Reading a nanobody's interface with PilT

An arginine stands out on one helix of the twitching motility protein PilT from Rothia, offering a binder both a positive charge and a long stem to lie against. Beside it are a phenylalanine and other nonpolar side chains. This surface is the target for a series of nanobody variants.

Target sequence: MSLLDVFLVDTSVLVEAHRRYYAHDIVPSYWRWLHNEIAQQGRIMSIIPVYQELIAGKDELAQWVAERKEYFKSLTAESIGAFREVANWAQNKDQYKQTAKNEFLSVADSSLVAFAKAHDYTVVTLEQPAPESKNRILIPDACHAHGVKYCDPFEMMRALGGSI

Starting nanobody: EVQLVESGGGLVQPGGSLTLSCAASGSTSGLDSMAWYRQAPGKKRELVAEIFLGNLIAYMDSVKGRFTISRDNAKNSVYLQMNSLRAEDTAVYYCAAGLVYQSDLDLWHWGQGTLVTVSS

A model of the two together, with the target as the first chain:
Amino acid sequence: MSLLDVFLVDTSVLVEAHRRYYAHDIVPSYWRWLHNEIAQQGRIMSIIPVYQELIAGKDELAQWVAERKEYFKSLTAESIGAFREVANWAQNKDQYKQTAKNEFLSVADSSLVAFAKAHDYTVVTLEQPAPESKNRILIPDACHAHGVKYCDPFEMMRALGGSI
Amino acid sequence: EVQLVESGGGLVQPGGSLTLSCAASGSTSGLDSMAWYRQAPGKKRELVAEIFLGNLIAYMDSVKGRFTISRDNAKNSVYLQMNSLRAEDTAVYYCAAGLVYQSDLDLWHWGQGTLVTVSS
């Protein structure tokens, strides 16, 4: 058991689970497991910026998260300090186009990296590192730049002993 | 030039409520963050709440659940709804505006402050 690891899921993890891997009507056991882990263990959570992105979808996933808003954490004073560091890094990273910097700062990704940095949590993402990218700042690359751990959803499930 | 004017401070009993307002004027279109700070006598100025990049919000722990920051873009204003006030909330409250990536708060624009006193 990986003691004290807390997993922060990004928007894409929940969207892809909903739409591709674990449709609610086909694999309801996944969503019951996820609910139980969120409610009982405190080992999986996310943040309000991710909640806001999910609610905007206005679909069955949006309804599922609307009943579980308490598990999406508000940003903290510590996380805004980390956010300034992440934002400053992004603005000064000459590798990226300005449009990539603007998008990264406008979506939940930057807040997720900042929150994980502030609280020593692990970001859960389906994104892959792209260290030469100019058009997008990806979560793995931002995590690497700030010493933030990240993993994919299957690594998270294995760490939590998940079986659905 | 950016000017910030706070209002809404005053004397209130413990458990009471106040709404602070901050009206911004001038060249604000380049700024992406507005915040409330407070300073009690003999203490360091501390962040109370910040609203940044349109709709991202952070609170200090001691006010979470009691205070709500909000923005009215049409009025170029930010508000702090303060509920369940306690004696420890007594401070001068300052409105600030700047860019989220600027860690040097001296580069931010600051209001003159509004006094909130919570006392029986």

All structures and binding effects here are computed, and none has been checked by experiment. Residues are numbered sequentially along each chain, not by an antibody scheme. Each variant is built on and compared with the best design so far, initially the starting nanobody.

What does E50->K + Q102->S do? Binder E50, in CDR2, rests against target I80 and forms a salt bridge with that arginine, R84, which Q102 in CDR3 only grazes.

Result: The variant is far less likely to bind, by the model, and has no reliable pose. Lysine probably turns attraction to target R84 into repulsion, though the two edits are not separated.

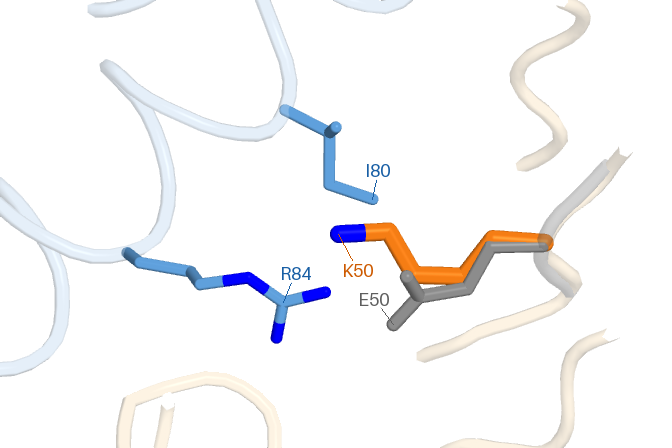
E50->K overlaid on the earlier pose, with the old side chain gray, the new one orange, and target I80 and R84 blue. In every panel, a dashed line is a polar contact in that particular model; the text goes by what most predictions agree on, which may be fewer bonds.

How about F52->V + A58->I, both in CDR2? Binder F52 lies against target L75, I80 and F83, and binder A58 shares the first two.

Result: A large drop in affinity is expected, and the model cannot place the binder with confidence. Two branched side chains may fit this nonpolar patch poorly, but either edit could be responsible.

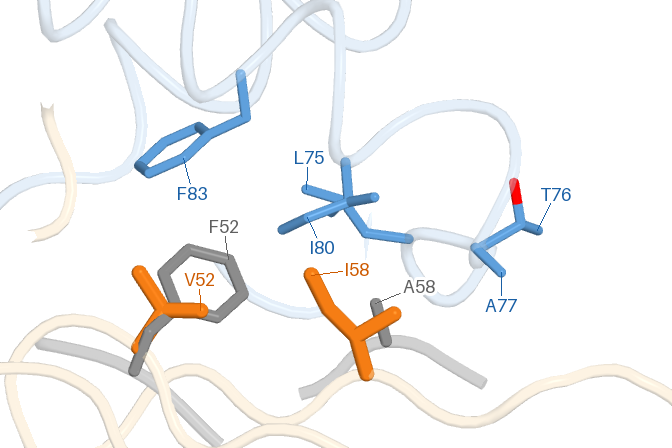
F52->V + A58->I with target L75, I80 and F83.

What follows from N55->Y + A58->Y? In CDR2, N55 brushes target Q52, while A58 sits against target L75 and I80.

Result: Predicted affinity is about unchanged, and the edits are set aside. Binder Y55 reaches target P49, and Y58 adds target T76 and A77, but binder Y59 loses its backbone hydrogen bond to target L75. The gains and the loss may cancel.

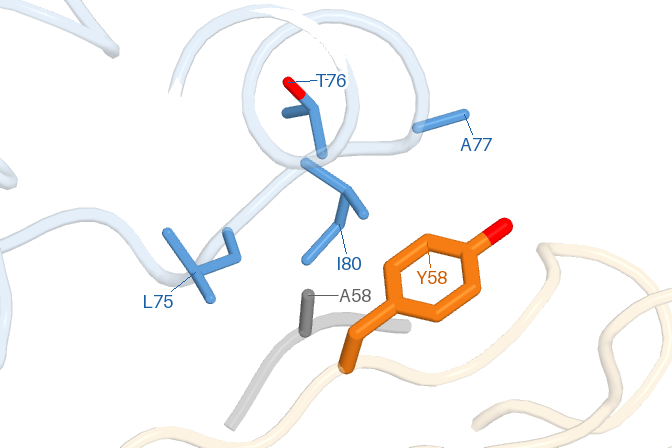
A58->Y beside target L75, T76, A77 and I80.

What happens with L56->Y? This CDR2 leucine leans on target P49.

Result: The edit is expected to enhance affinity and is carried forward. The tyrosine still meets target P49, so no new partner explains the gain. Aromatic rings often sit well against proline, which may help here.

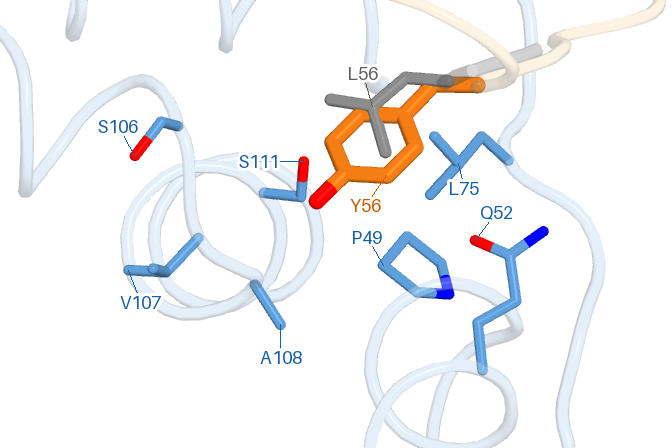
L56->Y among target residues including P49, Q52 and L75.

With binder Y56 in place, how does F52->A fare? The ring being removed touches target L75, I80 and F83.

Result: By the model, binding is far less likely, and no dependable pose emerges. In this setting, alanine presumably leaves the nonpolar patch uncovered.

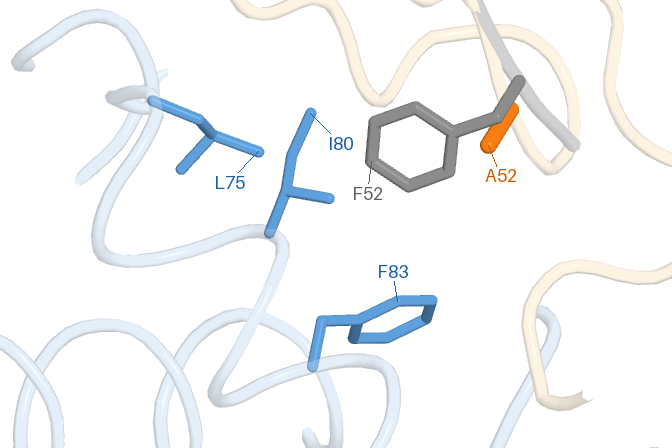
F52->A facing target L75, I80 and F83.

What about I57->L + V100->W? I57 in CDR2 skims target L75. V100 in CDR3 rests on target F83, and its backbone hydrogen-bonds to target R84.

Result: The pair is expected to reduce affinity sharply, leaving the pose uncertain. Tryptophan is the more drastic change, but this variant alone cannot assign the cause.

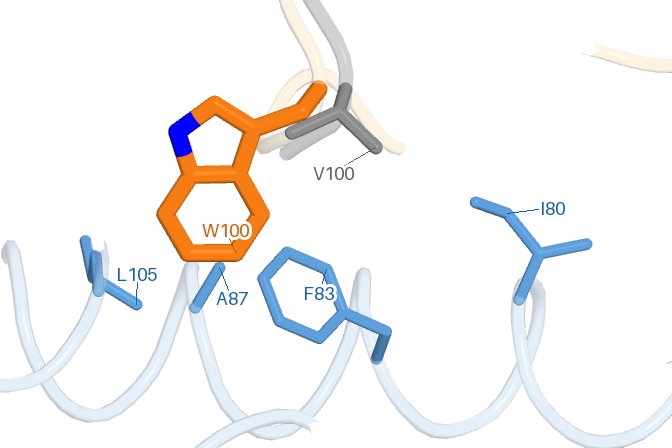
V100->W overlaid on the earlier pose, near target I80, F83, A87 and L105.

And V100->W alone, replacing the valine that lies against target F83?

Result: This variant too is far less likely to bind, by the model, with no convincing pose. The tryptophan is enough to cause the loss, probably because it is too bulky for the space beside the target helix.

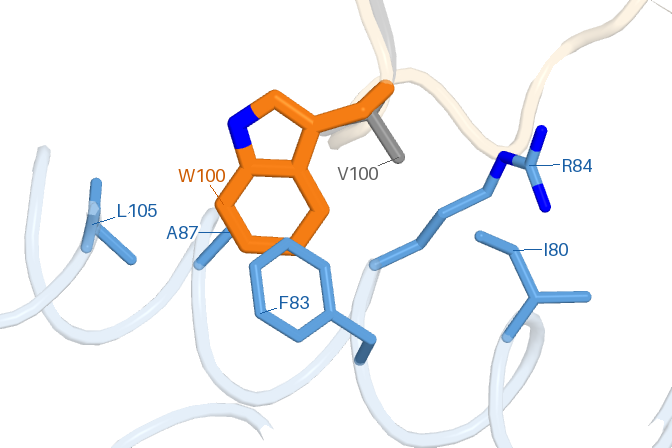
V100->W alone, overlaid on the earlier pose near target F83, R84 and A87.

How does W108->F change things? This CDR3 tryptophan lies against target R84.

Result: Expected affinity falls steeply, and the binder's placement becomes unreliable. Tryptophan's broad, electron-rich ring suits arginine, and the smaller phenylalanine may cover it less well.

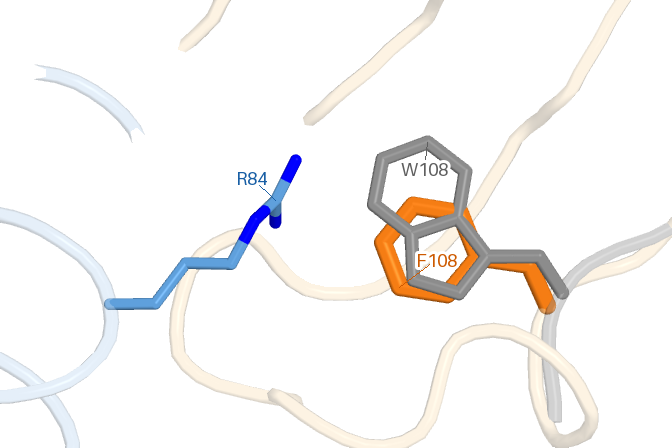
W108->F next to target R84.

What is the effect of L53->V? In CDR2, L53 presses against target F83.

Result: The model finds binding much less likely and settles on no pose. Valine is also nonpolar, but may be too short to reach the target's ring.

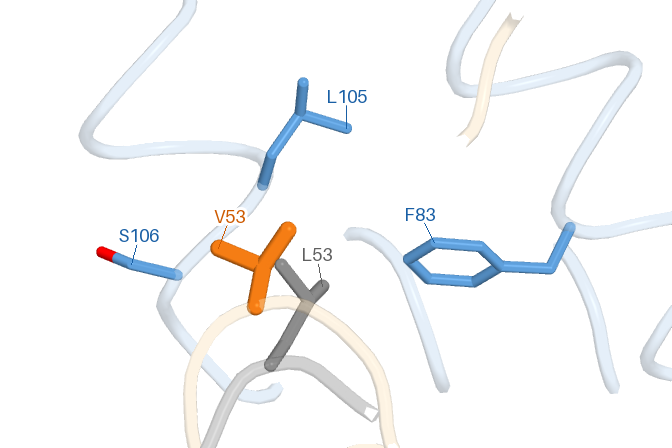
L53->V with target F83, L105 and S106.

What if L53->F puts a ring at that same contact with target F83?

Result: Again a large reduction in affinity is expected, without a trustworthy pose. Since both a smaller and a larger side chain do poorly, leucine's shape seems to matter as well as its nonpolar character.

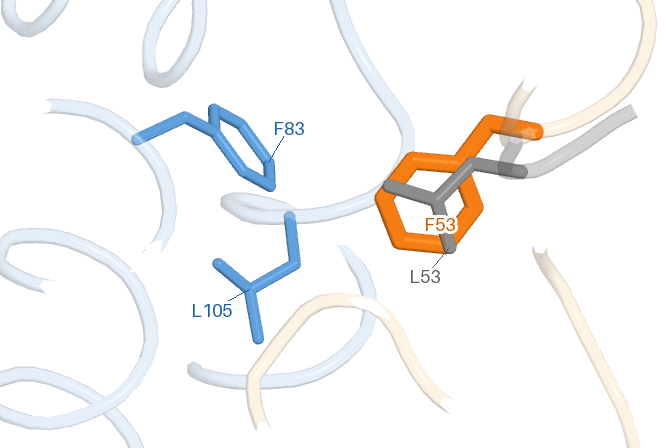
L53->F with target F83 and L105.

How does S103->V turn out? This CDR3 serine makes only glancing contact with target R84.

Result: The variant is more likely to bind, by the model, so V103 joins Y56 in the best design so far. The valine sits against target R84 and N88. It probably covers the carbon portions of these polar side chains better than serine can.

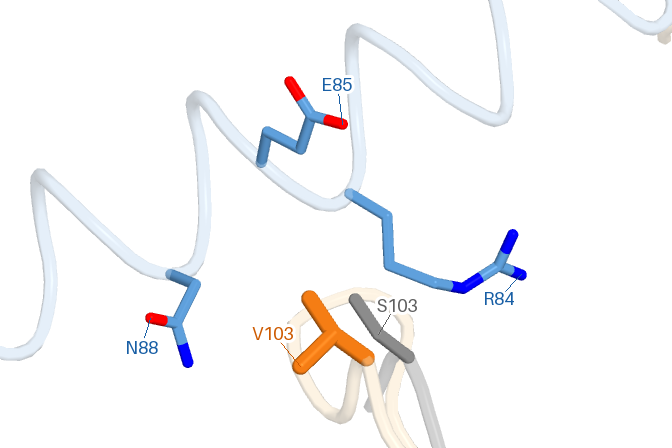
S103->V beside target R84, E85 and N88.

Next door in CDR3, what does Q102->H do? The glutamine scarcely reaches target R84.

Result: No real change in affinity is expected, and the edit is not kept. Histidine also just grazes target R84, suggesting that this position contributes little.

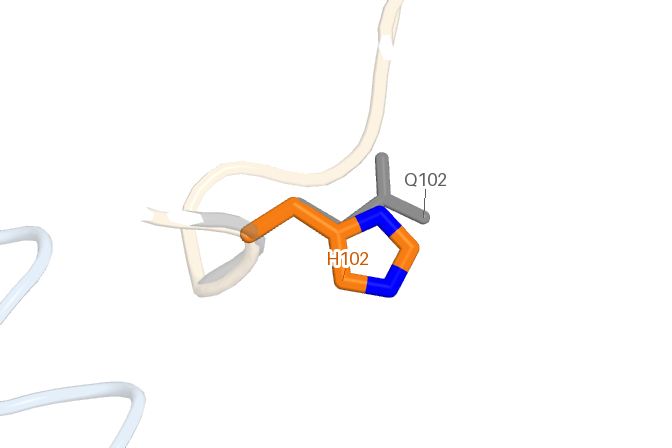
Q102->H, with no target residue close enough to draw.

What comes of A58->V + W108->F? Binder A58 now touches target L75, T76 and I80, and binder W108 still lies on target R84.

Result: Together they are expected to reduce affinity. Binder V58 keeps the same partners, but F108 hardly meets target R84, and binder Y59 loses its backbone hydrogen bond to target A77. Poorer cover of the arginine fits the earlier W108->F outcome, although either edit may contribute.

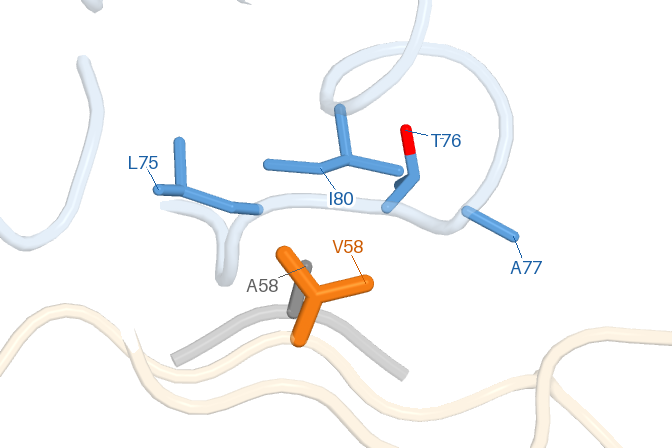
A58->V against target L75, T76, A77 and I80.

What does F52->A + Y56->L bring? Binder F52 covers target L75, I80 and F83, while binder Y56 rests on target P49.

Result: Binding is more likely, by the model, and this becomes the best design so far. Binder A52 only brushes target I80, but L56 now lies on target L75 and F83, and binder L53 gains target L105. The leucine at 56 appears to take over space that the ring vacates, as tyrosine perhaps could not. That would explain the contrast with F52->A alone, though binder V103 was also absent then.

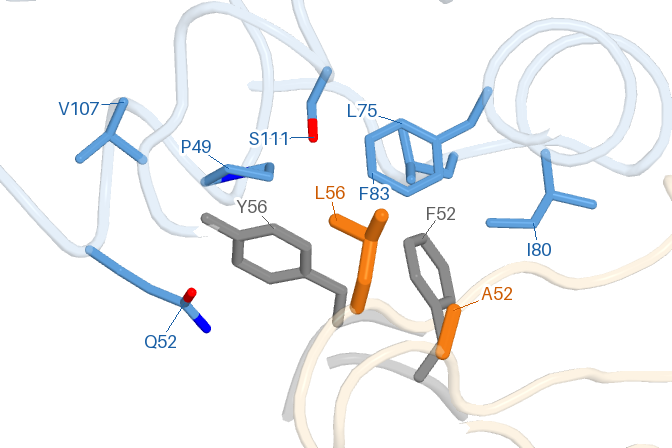
F52->A + Y56->L among target residues including P49, L75, I80 and F83.

From there, how does L53->W + A58->H fare? Binder L53 touches target F83 and L105, and binder A58 touches target L75, T76 and I80.

Result: Affinity is expected to fall greatly, and the pose shifts. Binder W53 finds no stable partner, while H58 meets target I80 and G81 and hydrogen-bonds to the backbone of target A77. Binder L47, L56 and Y101 pick up target R84, T76 and P49, respectively. However, binder L56 leaves target F83, and binder L47 and Y59 lose their hold on target A77. The larger side chains probably force a poorer fit that the new contacts cannot offset.

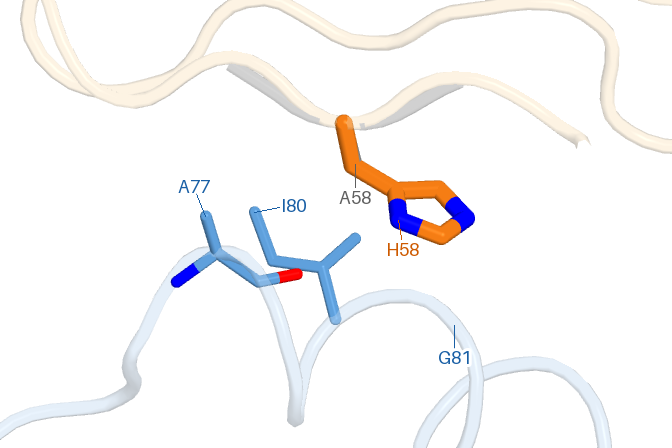
A58->H near target A77, I80 and G81, with the old binder overlaid on the new pose.

What about Y59->V? This CDR2 residue forms backbone-to-backbone hydrogen bonds with target L75 and A77.

Result: The variant is about as likely to bind, by the model, and is not adopted. Valine keeps the bond to target L75 but not the one to A77. The tolerance may reflect a contact made through the backbone, though the contacts do not explain why the lost bond costs so little.

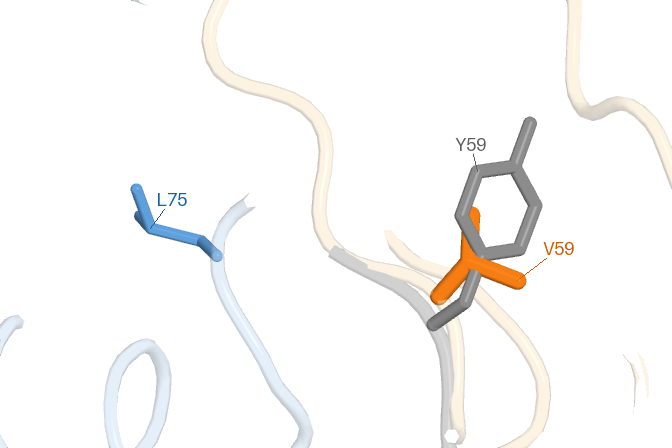
Y59->V beside target L75.

The best design overall is the one made by F52->A + Y56->L. Since position 56 returns to leucine, it differs from the start only by F52->A + S103->V. By the model, it is far more likely to bind than the start, and its interface is predicted with confidence.

Final nanobody: EVQLVESGGGLVQPGGSLTLSCAASGSTSGLDSMAWYRQAPGKKRELVAEIALGNLIAYMDSVKGRFTISRDNAKNSVYLQMNSLRAEDTAVYYCAAGLVYQVDLDLWHWGQGTLVTVSS

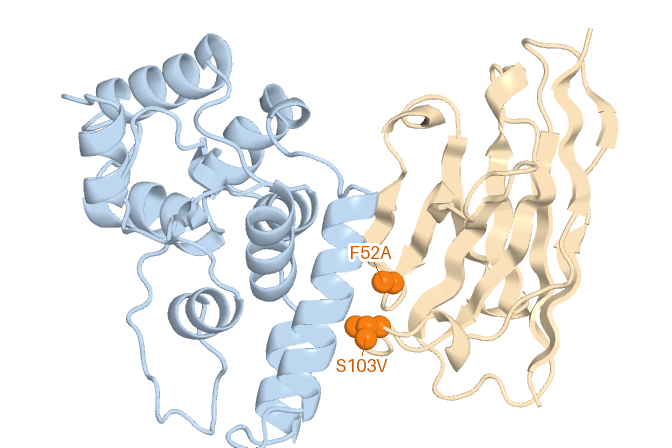
The final complex, with the target pale blue, the binder pale orange, and side chains that differ from the start as orange spheres.

What, then, does this target want? Over its nonpolar patch, the predictions favor leucines at binder positions 53 and 56, covering target F83, L105 and L75, with alanine at 52. Positions 52 and 56 are best chosen together. Binder A58 and framework L47 sit against the target stretch from L75 to I80, where the backbone of binder 59 makes hydrogen bonds.

Along the target helix, the predictions favor acidic binder E50 opposite target R84, a compact valine at 100 against target F83, and another at 103 against target R84, E85 and N88. Binder Y101, never varied, covers target A87, N88 and Q91. Tryptophan is preferred to phenylalanine at binder 108 where tested, although it is not among the final design's main contacts. In the binder, the predictions argue against resizing L53, putting tryptophan at 100, removing the ring at 52 while 56 is tyrosine and, less certainly, placing a positive charge at 50.